User: What surface does this nanobody cover on its target, a coiled coil domain-containing protein from the FCB group?
Target sequence: MDDRQDYLAKLQSQKDVWQAQLAQLQVQADTQDEQNRDAYYEMIDNLQKMLGNFNEKFDALKKSVEDDSWKDVKKEMEELLKATNDAFGTVTARFKSELSD
Starting nanobody: QVQLVESGGGSVQPGGSLRLSCVVSGYTSNNRYVGWFRQVPGKGLEWVSGILVEKGATYYADSVKGRFTISQDNAKNTVYLQMNSLKPEDTAMYYCAAVLIGTYRRRGYPYWGKGTQVTVSS

Advisor: It lies along a helical face, mainly from target D16 to T31, where small A20, A23 and V27 sit among glutamines and aspartates. Numbering is sequential along each chain, with no antibody scheme. The structures, and every verdict on whether binding rises, falls or holds, come from computation rather than measurement. Each step makes substitutions in the incumbent, the best nanobody so far, and is compared with it.

User: What happens with Y33D+Y109G, in CDR1 and CDR3?

Advisor: The pair is expected to hurt badly. In the incumbent, Y33 rests on target A20, A23 and Q24, while Y109 has no steady contact. The variant has no reliable pose. Putting a charge against alanine methyl groups may be costly, but the two effects cannot be separated.

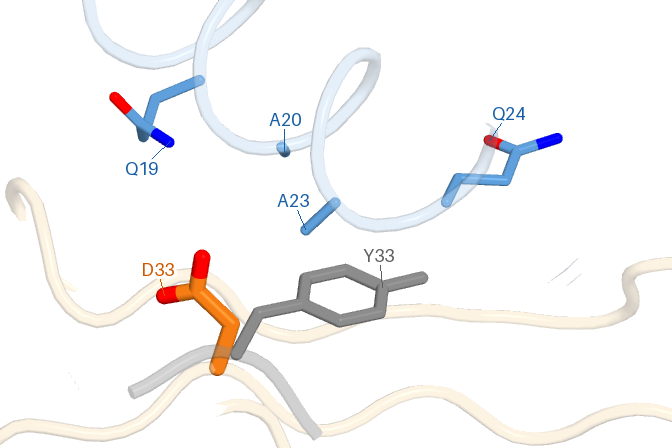
Y33D laid onto the earlier pose, with the old side chain gray, the new one orange, and target Q19, A20, A23 and Q24 blue. These views use one predicted model apiece and draw its polar contacts as dashes; only those that persist from model to model count as bonds in the text.

User: And Y33K+K55F?

Advisor: This is predicted to diminish binding sharply. It removes both the ring at 33 and the salt bridge from K55, in CDR2, to target D16. No dependable pose emerges, and either loss could be responsible.

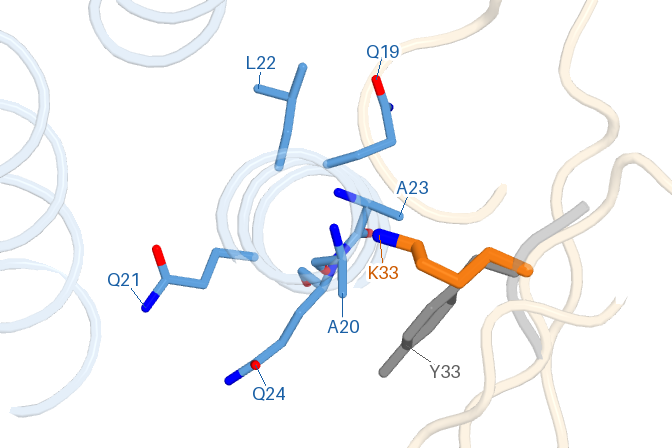
Y33K laid onto the earlier pose, near target A20, A23 and Q24.

User: What about R106P in CDR3?

Advisor: It is predicted to be neutral. Neither arginine nor proline makes lasting contact with the target here, which may explain the tolerance. The starting design remains the incumbent.

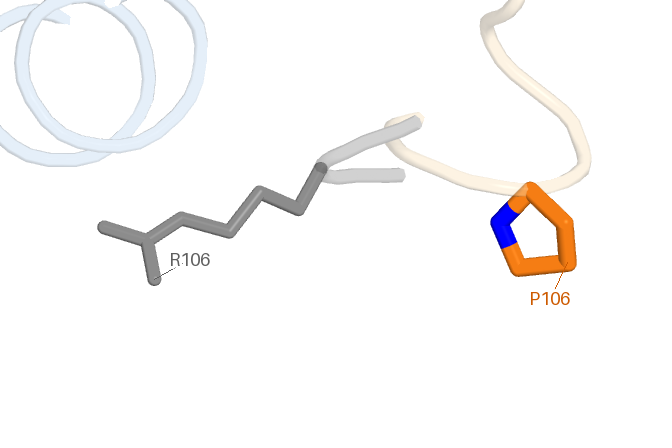
R106P, with the old binder laid onto the new pose and no target residue close enough to draw.

User: How does Y33L fare?

Advisor: It is expected to reduce affinity. Leucine lies against target Q26 instead of A20, A23 and Q24, and the pose shifts. Nanobody W47 moves from target Q24 to V27, while F37 loses target V27 and L52 loses target D16. Hydrophobicity alone apparently cannot replace the broad, flat ring.

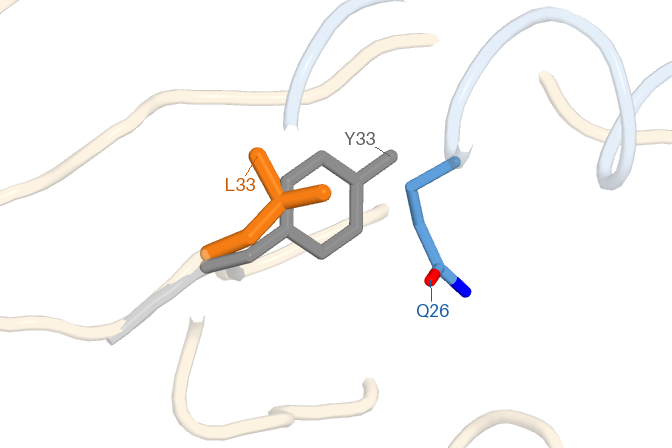
Y33L beside target Q26, with the old binder laid onto the new pose.

User: What does Y33N+I101L do?

Advisor: It is predicted to be strongly deleterious. Asparagine offers much less surface than tyrosine, and leucine reshapes a CDR3 side chain that leans on target Q19. Without a trustworthy pose or separate variants, neither can take the blame.

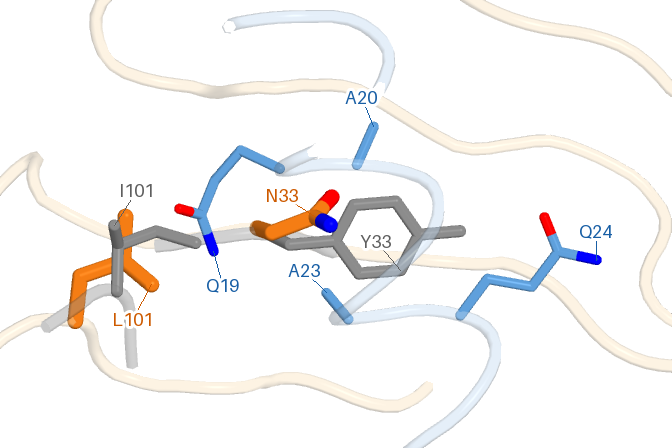
Y33N+I101L laid onto the earlier pose, with target Q19, A20, A23 and Q24.

User: And I101K by itself?

Advisor: A large drop in binding is predicted. Isoleucine packs against target Q19, whereas the lysine variant cannot be placed confidently. The site probably suits a compact nonpolar group better than a flexible, charged one.

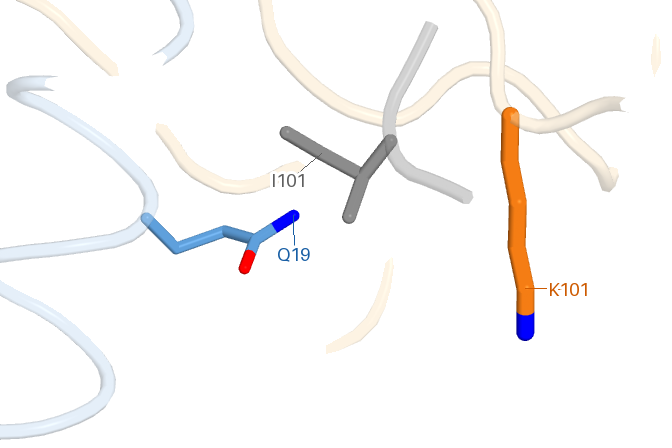
I101K near target Q19.

User: What about Y109D?

Advisor: It is expected to help, and it becomes the incumbent. The tyrosine has no steady contact and the aspartate only grazes target Q26, so contacts do not explain the gain. An effect on the shape of CDR3 is possible.

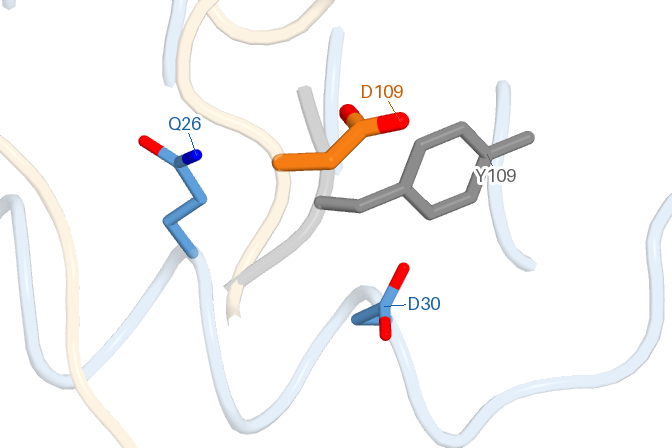
Y109D with target Q26 and D30.

User: How does L52T, in CDR2, compare?

Advisor: It is predicted to be very harmful. Leucine covers target D16 and A20, but the shorter, more polar threonine only brushes A20. Nanobody Y104 gains packing on target Q26, Y41 and I44, which apparently does not compensate.

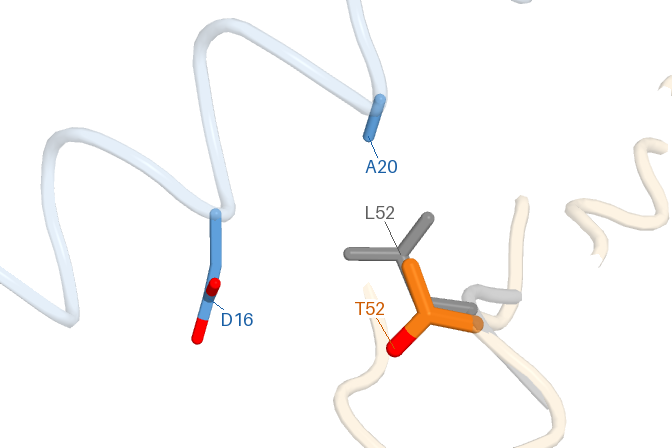
L52T with target D16 and A20.

User: And L52P?

Advisor: Proline is also expected to hurt greatly. It keeps no steady target contact, and the salt bridge from nanobody K55 to target D16 disappears, although Y104 makes the same gains. Its ring probably lacks leucine's reach and may distort CDR2.

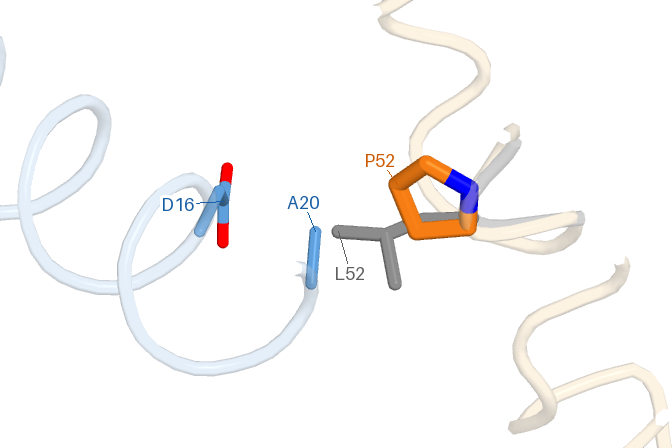
L52P with target D16 and A20.

User: What happens with L52F+Y104N?

Advisor: The pair is predicted to diminish binding severely. It puts a bulkier ring over target D16 and A20 and shrinks Y104, which only skims target Q48 in this incumbent. Crowding at 52 is plausible, but there is no reliable pose to confirm it or separate the two effects.

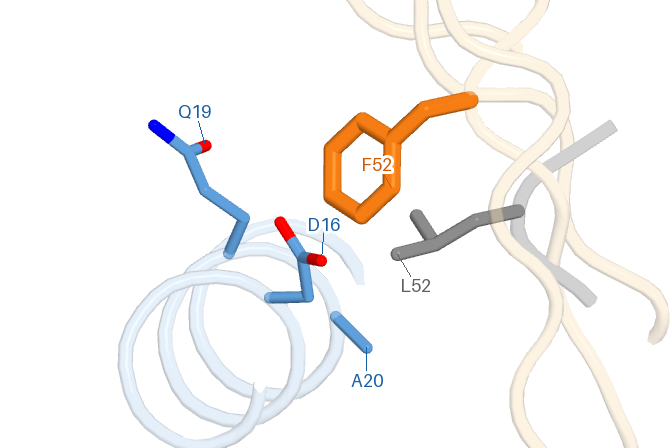
L52F with target D16, Q19 and A20.

User: What about Y33V+I101A?

Advisor: This is expected to reduce affinity steeply, and no credible pose is found. Both side chains shrink, presumably leaving less cover for target Q19, A20, A23 and Q24. Their separate costs are unknown.

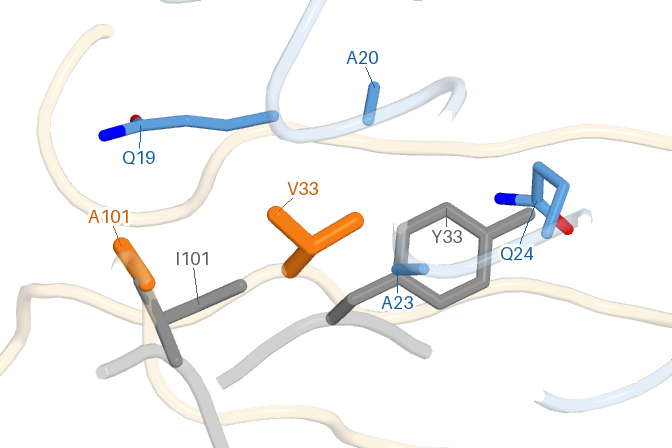
Y33V+I101A with target Q19, A20, A23 and Q24.

User: And V99A+R105S, both in CDR3?

Advisor: Together they are predicted to be highly deleterious. Valine packs on target A23, which alanine scarcely reaches. At 105, arginine and serine alike just graze target Q26. The lost nonpolar packing is the more visible change, though it is not isolated.

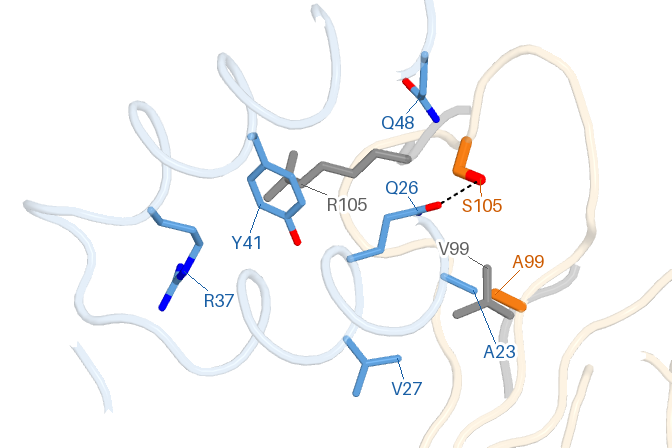
V99A+R105S with target residues including A23, Q26 and V27.

User: How does L52M+R105Q do?

Advisor: It is expected to hurt substantially. Methionine keeps target A20 but trades leucine's D16 contact for Q19, and glutamine at 105 gives up the faint touch on target Q26. This step alone cannot apportion the cost.

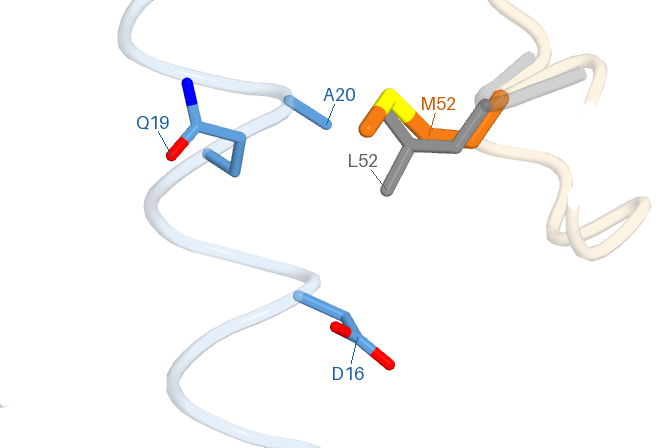
L52M with target D16, Q19 and A20.

User: What does Y33A do?

Advisor: It is predicted to be harmful, though less so than the preceding pair. Alanine retains only a light touch on target A23, losing A20 and Q24. Nanobody V99 gains target Q26, and Y104 gains target Q26 and Y41, perhaps softening the loss. As with leucine, the ring's coverage seems to be what is missing.

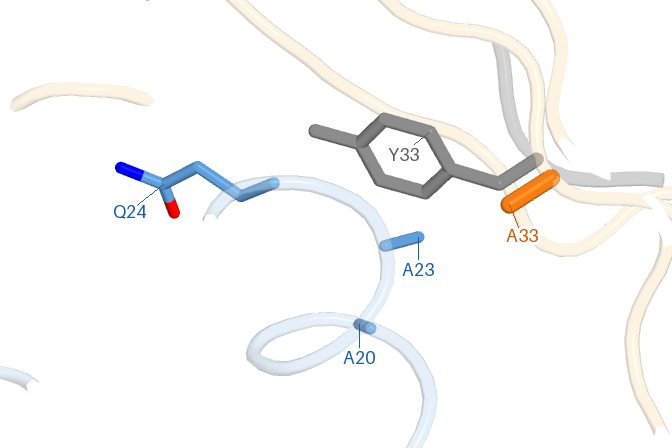
Y33A with target A20, A23 and Q24.

User: And L52M alone?

Advisor: It is predicted to diminish binding markedly, even without R105Q. Methionine again lies on target Q19 and A20. Nanobody K55 stops packing on target D16, and V99 on target A23. Since threonine and proline also fare poorly, leucine's particular length and branching probably matter.

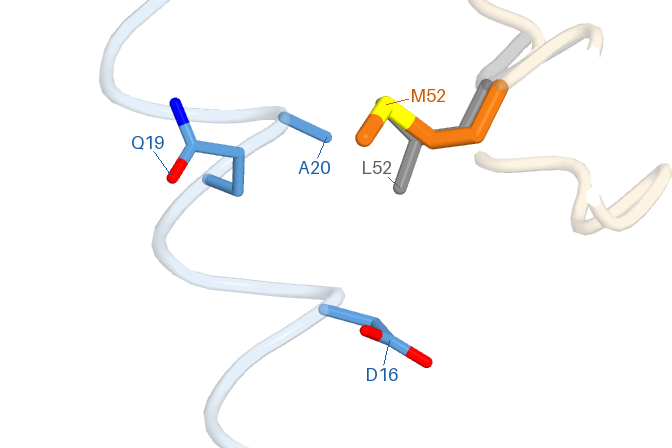
L52M near target D16, Q19 and A20.

User: What about R105Y?

Advisor: It is predicted to be harmless, with no clear benefit, so the incumbent stays. Tyrosine packs on target Q26, which arginine only brushes. The added contact may merely offset the lost charge near an acidic surface.

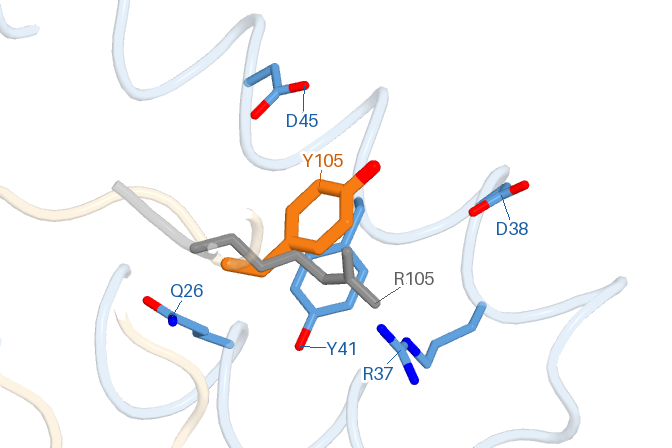
R105Y with target Q26, R37, D38, Y41 and D45.

User: How does Y33R+P110W fare?

Advisor: It is expected to hurt heavily. Arginine replaces the ring over the target's alanines, and tryptophan replaces a compact CDR3 proline lying on target V27 and D30. Either could disrupt the fit, and the resulting pose is too uncertain to interpret.

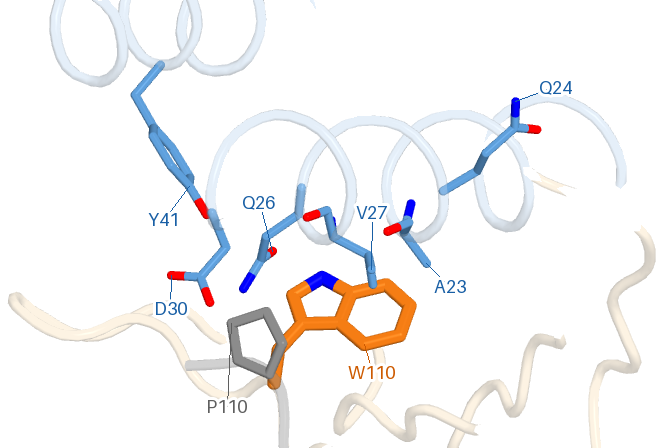
P110W laid onto the earlier pose, near target Q26, V27 and D30.

User: And T103G+P110G?

Advisor: The pair is predicted to boost binding greatly and becomes the incumbent. Position 103 has no steady contact before or after. G110 swaps proline's packing for a backbone hydrogen bond to target D30, and unlike proline it has an amide hydrogen to donate. Nanobody F37 gains packing on target Q28, V99 gains target Q26, and the L45 backbone bonds to target S100, while W112 loses its hydrogen bond to target D30. The glycines may let CDR3 settle closer, but neither can be credited alone.

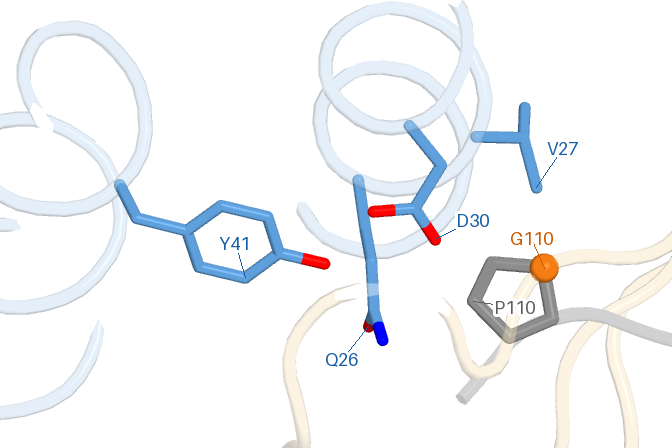
P110G with target Q26, V27, D30 and Y41.

User: What happens with R106E?

Advisor: It is expected to reduce affinity sharply. In this incumbent, the R106 backbone hydrogen-bonds to target Q26, whereas glutamate only grazes target Q48. Nanobody R105 gains a salt bridge to target D45, but the L45 bond to target S100 goes, as do the V99 packing and W112 hydrogen bond at target V27. Reversing the charge near an acidic surface may displace the loop. The neutral R106P result comes from a design where this position makes no steady contact.

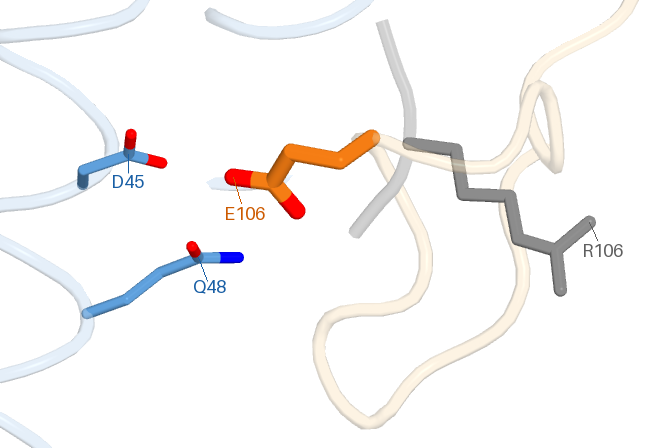
R106E with target D45 and Q48.

User: Which design comes out best, and what does this target want?

Advisor: The best carries T103G+Y109D+P110G. It is predicted to bind far better than the start, with a confidently modelled interface.
Final nanobody: QVQLVESGGGSVQPGGSLRLSCVVSGYTSNNRYVGWFRQVPGKGLEWVSGILVEKGATYYADSVKGRFTISQDNAKNTVYLQMNSLKPEDTAMYYCAAVLIGGYRRRGDGYWGKGTQVTVSS

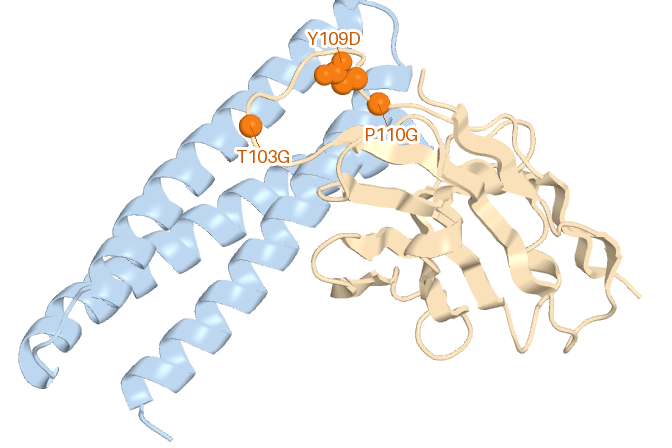
The whole final complex, with the target pale blue, the binder pale orange and side chains that differ from the start as orange spheres.

The predictions favor close-fitting cover for the target's helix: tyrosine at nanobody 33 over target A20, A23 and Q24, leucine at 52 over target D16 and A20, and isoleucine at 101 against target Q19. V99 on target A23, Q26 and V27, and K55 paired with target D16, also look worth keeping, though each is changed only within a pair. Framework F37, W47 and W112 extend the cover across target Q24 to T31.

The rest of CDR3 supplies polar partners. The backbones of G108, D109 and G110 hydrogen-bond to target D30, R105 bonds to target Q19, Q26 and Q48, and R107 forms a salt bridge with target D38. The predictions favor aspartate at 109 and the glycine pair at 103 and 110. They disfavor losing the ring at 33, reshaping the leucine at 52, and placing lysine at 101 or glutamate at 106.